Editing a minibinder against EthD

The target is the ethyl tert-butyl ether degradation protein EthD from Mycobacteriales, possibly a single domain of it.

Target sequence: MKSVVVLYGEPTNREEFDAHYVSTHVPLASKLPGLKEYTYGRCADASGAPAPYYYLARLVFDTAQKRTEALGSPEMAAAGADVATFASGGATILLVDDEFAGL

Starting binder: SKRIEFLIKKGWLSEENVELYEEMMEEIYKVAKKAKKKVLFNLTIFKYAGRGLAISPEFLEYLRKDFEERVKSQ

Predicted structure:
């Protein structure tokens, strides 16, 4: 499995971030070709200190080629541009080569 | 420049974002020469949108067409 992880910094308005993310961004990102799994959630620092990130999103593809095709798609361009509308704390995009420890 | 004045008149680019737009376009034009240019274009859009450059769907389409023209002229 090959994934994309997006980390969002603390926004100026959490309620506006949450509302736009669910109502607009999720539908846009869900259109990515070849997308197998899409999860997201709020982050908190394990110690209770201020967290460096507010949201984490994880998008899963079967292969590196499928992930590359999605990253090059017009759907990715639209989802990426939408980030400016809600991610006042910034966003970081990472490519992850998923490993399975076995369970 | 005439392009920047056009973008401002269209309501696509604010004056406060002109420097960020220029920085993005410098990177986009370098990307046009690389392998995986569609991927790198999209990641560049994401990067500068994440830094606060407002990019409406109409502005994105303008940028995409401009990029495609530059790719073809190489």
């Amino acid at each position: 499995m090959k994934s994309v992880v997006v980390l969002y910094g603390e926004p100026t308005n959490r309620e506006e971030f949450d509302a736009h993310y669910v109502s607009t961004h999720v539908p846009l990102a869900s259109k990515l070709p070849g997308l197998k799994e899409y999860t997201y959630g709020r982050c908190a620092d394990a110690s209770g200190a201020p967290a460096p990130y507010y949201y984490l999103a994880r998008l899963v593809f079967d292969t590196a080629q499928k992930r590359t095709e999605a990253l090059g798609s017009p759907e990715m361009a639209a989802a990426g541009a939408d980030v400016a509308t809600f991610a006042s704390g910034g966003a970081t995009i990472l490519l992850v080569d998923d490993e399975f420890a076995g369970l | 420049s005439k392009r920047i004045e056009f973008l401002i008149k269209k309501g696509w680019l604010s004056e406060e974002n002109v420097e960020l737009y220029e920085e993005m376009m410098e990177e986009i034009y370098k990307v046009a020469k690389k392998a995986k240019k569609k991927v790198l274009f999209n990641l560049t859009i994401f990067k500068y949108a994440g830094r606060g450059l407002a990019i409406s769907p109409e502005f994105l389409e303008y940028l995409r067409k401009d990029f495609e023209e530059r790719v073809k002229s190489q």

The structures and outcomes that follow are all predictions from computation, and none has been checked by experiment.

Trial 1. The starting binder is our reference, and the edit is alanine 49 to lysine, in its third helix. Ala49 rests against the target's helical Ala81 and Ala84. After the edit, the binder is predicted to hold on much more loosely than the reference does. No reliable pose emerges; probably a long, charged side chain cannot fit where a methyl group sat.

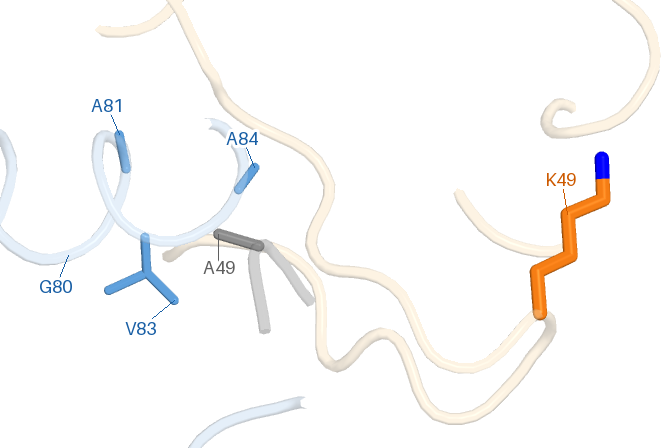
Alanine 49 to lysine, overlaid on the reference pose near target Gly80, Ala81, Val83 and Ala84, with the old side chain gray, the new one orange and target residues blue. In every panel, a dashed line is a polar contact in that particular model; a bond that most other predictions lack is treated as absent in the text.

Trial 2. Isoleucine 45 to alanine shortens a side chain on the same helix that leans on the target's Ala81. There is reason to expect that this makes binding weaker. The variant cannot be placed with confidence, but alanine is presumably too short to cover the same nonpolar surface.

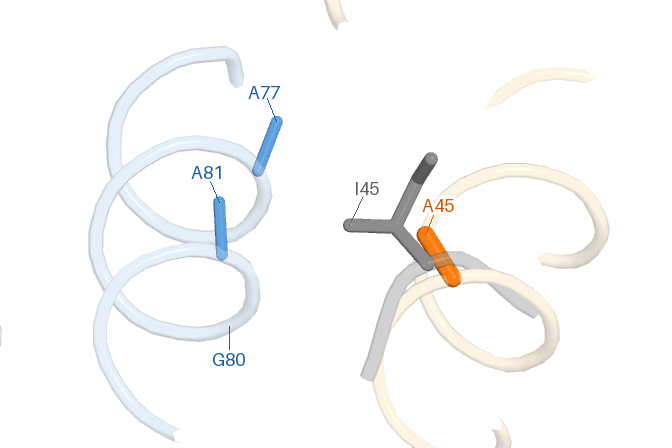
Isoleucine 45 to alanine, with target Ala77, Gly80 and Ala81.

Trial 3. Leucine 53 to arginine alters a binder loop residue that only grazes the target's Ala84. The variant's predicted grip loosens. Its pose is uncertain, and so marginal an original contact does little to explain the loss.

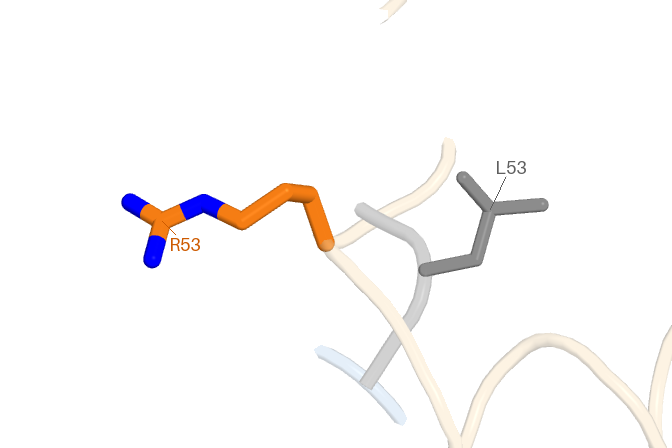
Leucine 53 to arginine, with no target residue near enough to draw.

Trial 4. Alanine 49 to tryptophan puts a large aromatic group in place of the methyl facing target Ala81 and Ala84. The binder is expected to hold on far more loosely than the reference. Again there is no dependable pose. Since an uncharged ring fares badly too, size looks like the common problem.

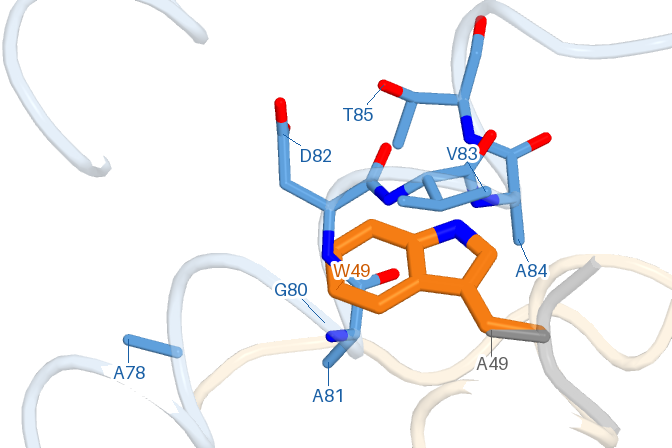
Alanine 49 to tryptophan, overlaid on the reference pose beside target Ala78 and Gly80 through Thr85.

Trial 5. Glycine 50 to alanine adds a methyl to the third helix, where the glycine just brushes the target's Val83, Ala87 and Gly90. There is reason to expect much stronger binding, and the variant becomes the reference. Ala50 now sits against Ala91 on a target strand. The methyl probably fills a small gap, and alanine's greater helix propensity may also steady the binding helix.

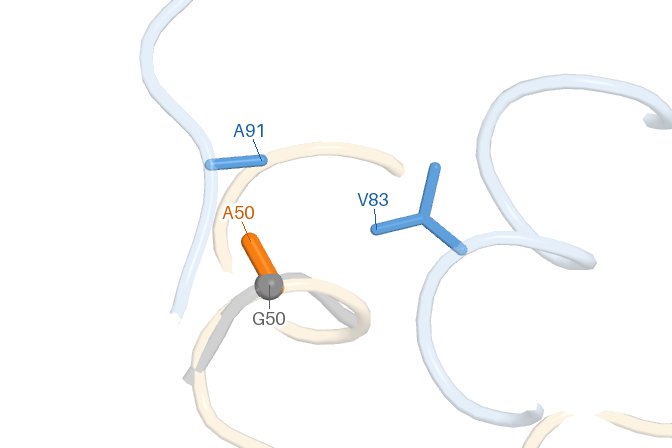
Glycine 50 to alanine, with target Val83 and Ala91.

Trial 6. Alanine 49 to glutamine tries a neutral, polar side chain opposite target Ala81 and Ala84. The computed grip loosens sharply, and no convincing pose is found. Charged, aromatic and polar replacements all cost heavily, which suggests that the helices approach too closely here for a large side chain.

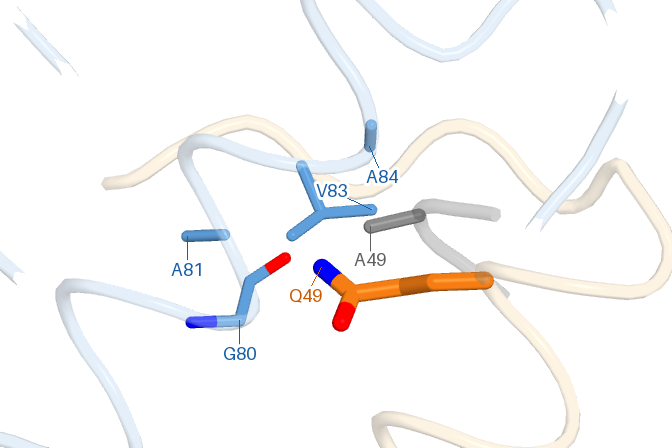
Alanine 49 to glutamine, with target Gly80, Ala81, Val83 and Ala84.

Trial 7. Leucine 43 to glutamate changes a third-helix residue lying against Ile93 on the target's strand. The binder is predicted to hold on much more loosely than the reference. We have no trustworthy pose, but a carboxylate beside isoleucine would likely give up water without gaining a polar partner.

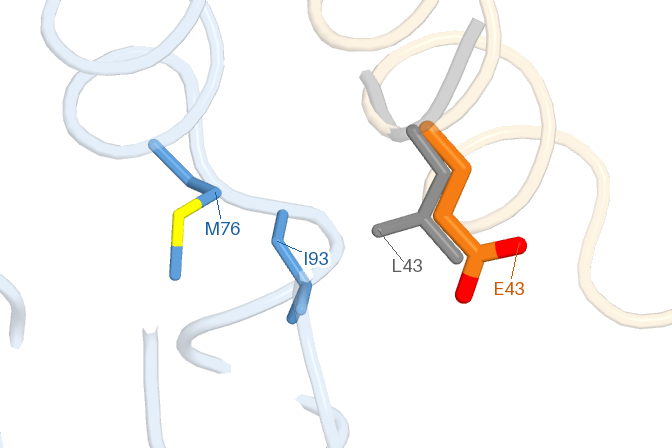
Leucine 43 to glutamate, with target Met76 and Ile93.

Trial 8. Alanine 54 to proline falls in the loop after the third helix, in faint contact with target Ala84. There is reason to expect stronger binding, so this edit joins Ala50 in the reference. The contact with Ala84 stays just as faint and cannot explain the gain. Proline may instead restrict the loop to a shape that suits binding.

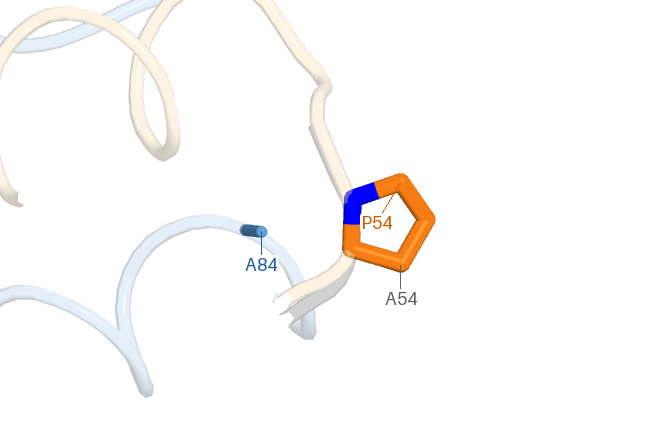
Alanine 54 to proline, with target Ala84.

Trial 9. Threonine 44 to alanine changes a third-helix residue with no persistent target contact. The modelled grip loosens considerably. Ala44 makes no stable contact either, so the interface offers no explanation; the threonine may matter within the binder's own fold.

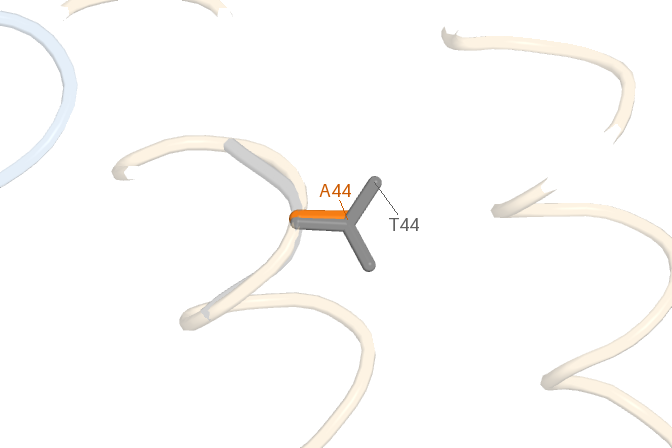
Threonine 44 to alanine, with no target residue within drawing range.

Trial 10. Alanine 50 to glycine removes the methyl that meets target Ala91. The binder is then expected to hold on far more loosely than the reference. Gly50 merely skims the target's Val83, Ala87, Gly90 and Ala91. This mirrors trial 5, now with Pro54 present, and supports a role for the methyl in packing, helix stability or both.

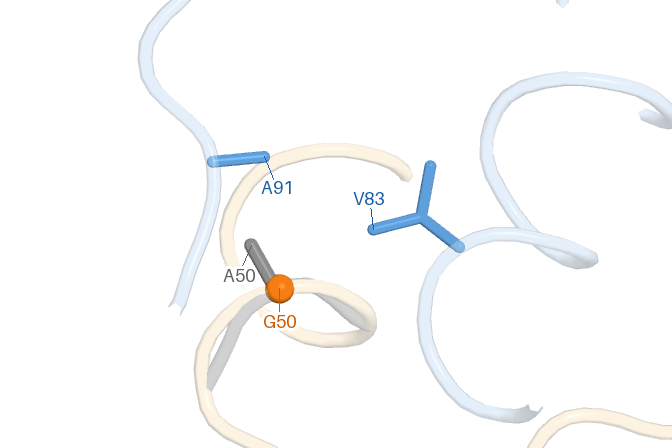
Alanine 50 to glycine, with target Val83 and Ala91.

Trial 11. Leucine 60 to arginine takes us to the binder's fourth helix, where the leucine covers target Ala77. There is reason to expect much weaker binding. Arg60 reaches both Ala77 and Ala78, and the binder's Asn42 gains a hydrogen bond to the target's Gly72 backbone, but binder Phe46 loses target Thr92. A charged group probably suits this alanine surface poorly, and may shift the central packing.

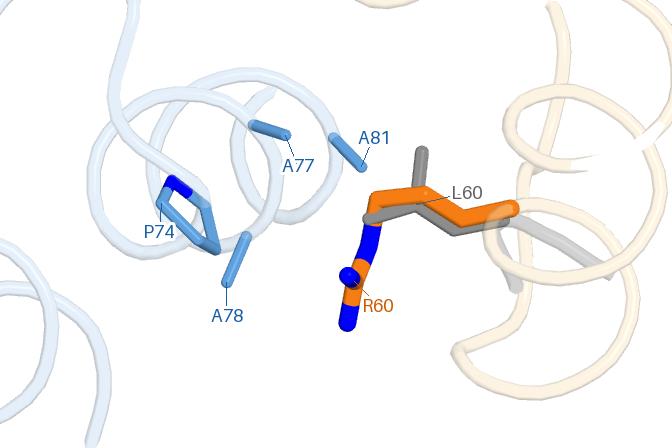
Leucine 60 to arginine, with target Pro74, Ala77, Ala78 and Ala81.

Trial 12. Phenylalanine 46 to isoleucine replaces a third-helix ring nestled among the target's helical Gly80 and Val83 and its strand residues Val6, Ala91, Thr92 and Ile93. The predicted grip loosens greatly. Ile46 keeps Gly80 and Ile93 and picks up Met76, but lets go of the rest, while binder Leu43 loses target Ile93. Hydrophobicity alone seems insufficient: spanning helix and strands apparently takes the ring's reach.

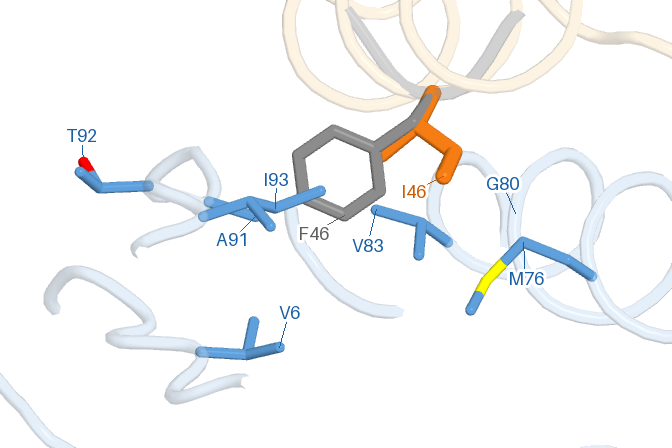
Phenylalanine 46 to isoleucine, with target Val6, Met76, Gly80, Val83 and Ala91 through Ile93.

Trial 13. Leucine 60 to asparagine offers target Ala77 an amide in place of its hydrocarbon neighbor. The binder is predicted to hold on much more loosely than the reference. Asn60 hydrogen-bonds to the Ala77 backbone, but the packing is gone. Taken with the arginine, this suggests that polar contacts are a poor trade for leucine here.

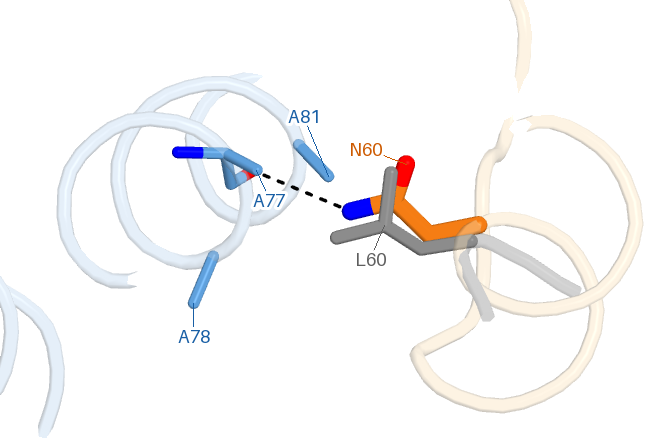
Leucine 60 to asparagine, with target Ala77, Ala78 and Ala81.

Trial 14. Alanine 35 to proline sits in the loop before the third helix, without any lasting target contact. There is reason to expect stronger binding, and the reference now carries Pro35 alongside Ala50 and Pro54. Pro35 also stays clear of the target, so contacts do not account for this; a stiffer approach to the binding helix is one possibility.

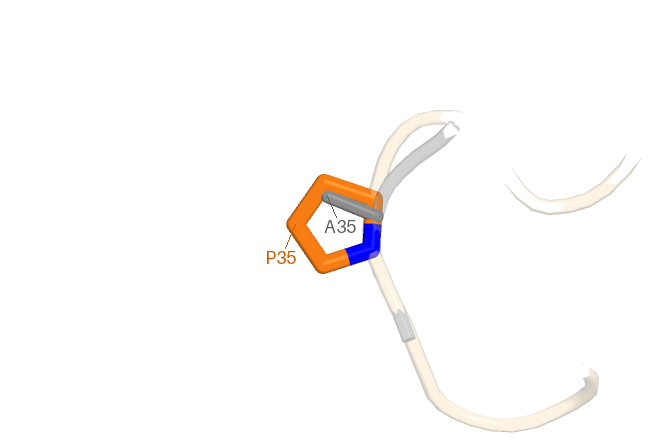
Alanine 35 to proline, with no target residue close enough to show.

Trial 15. Lysine 36 to glutamine removes a charge from the same loop, where the lysine lightly touches target Thr68. The computed grip neither tightens nor loosens appreciably, and the reference keeps its lysine. Gln36 touches Thr68 just as lightly, so the charge probably contributes little at this edge.

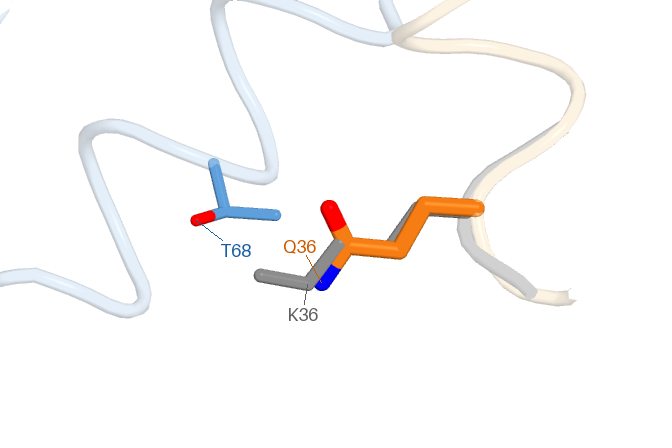
Lysine 36 to glutamine, with target Thr68.

Trial 16. Isoleucine 45 to tyrosine enlarges the side chain resting on target Ala81. The binder is expected to hold on far more loosely than the reference. Tyr45 lies against Gly80 and Ala81 and hydrogen-bonds to the Ala81 backbone, but binder Lys38 loses target Gly72, and binder Phe46 loses Val6 and Thr92. The ring may wedge the helix away. With alanine apparently too short, an intermediate size seems preferred.

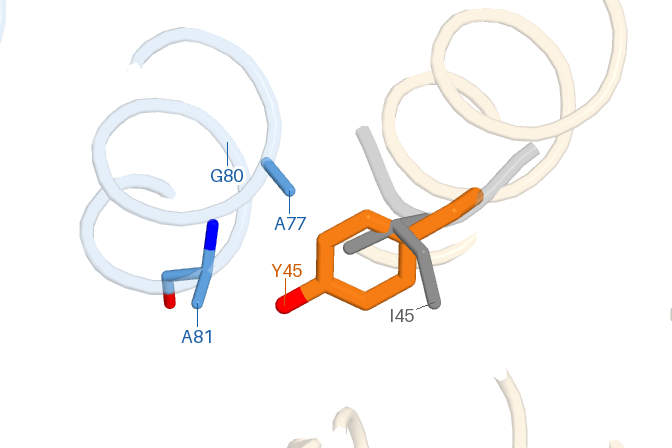
Isoleucine 45 to tyrosine, with target Ala77, Gly80 and Ala81.

Trial 17. Isoleucine 55 to lysine changes a binder loop residue that also presses against target Ala81. There is reason to expect much weaker binding. Lys55 leaves Ala81 and only glances off the target's Ala84 and Thr85, while binder Leu60 takes up contact with Ala81. The charge likely turns toward solvent, leaving the nonpolar patch less well covered.

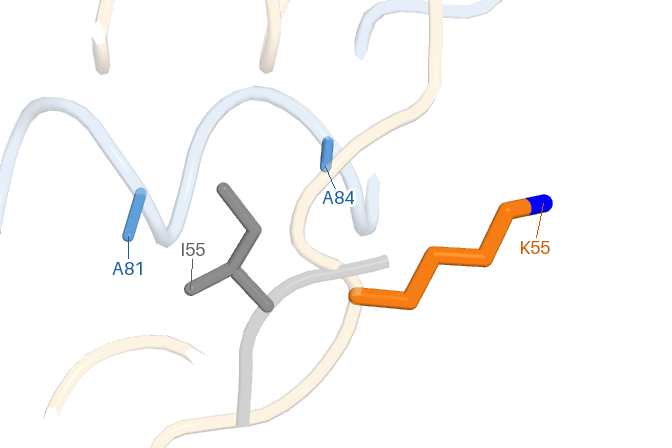
Isoleucine 55 to lysine, with target Ala81 and Ala84.

The best design is the reference from trial 14, combining alanine 35 to proline, glycine 50 to alanine and alanine 54 to proline. It is predicted to bind far better than the starting binder, with a confidently modelled interface.

Final binder: SKRIEFLIKKGWLSEENVELYEEMMEEIYKVAKKPKKKVLFNLTIFKYAARGLPISPEFLEYLRKDFEERVKSQ

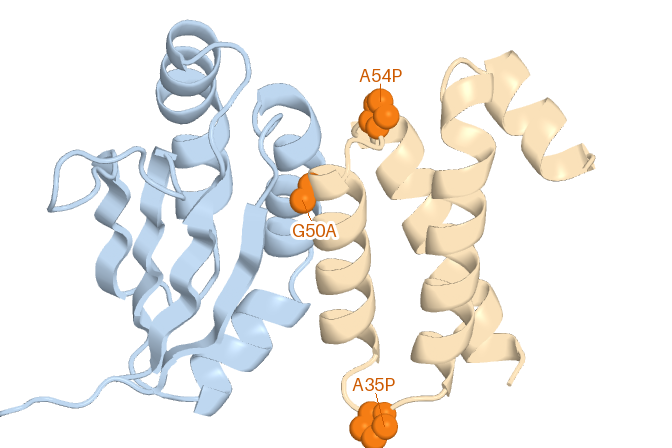
The final complex, with the target pale blue, the binder pale orange and side chains that differ from the start as orange spheres.

The predictions favor a closely fitted, largely nonpolar binder helix. At its center they favor Phe46 bridging the target's helix and strands, with a hydrophobic Leu43 against Ile93. The target's alanines call for graded sizes: small Ala49 opposite Ala81 and Ala84, Ala50 rather than glycine against Ala91, and mid-sized aliphatic Ile45, Ile55 and Leu60 over Ala81 and Ala77. The binder's Lys38, Val39 and Asn42 complete the interface along target Thr68 to Ala77, with Asn42 hydrogen-bonding to the Leu71 and Ser73 backbone, though none of these is tested by an edit.

Away from the main contacts, the predictions favor prolines at binder positions 35 and 54 and keeping Thr44 and Leu53. They disfavor bulk at 49, alanine or tyrosine at 45, isoleucine at 46, charge at 43, 55 or 60, and new hydrogen bonds that come at the expense of existing packing.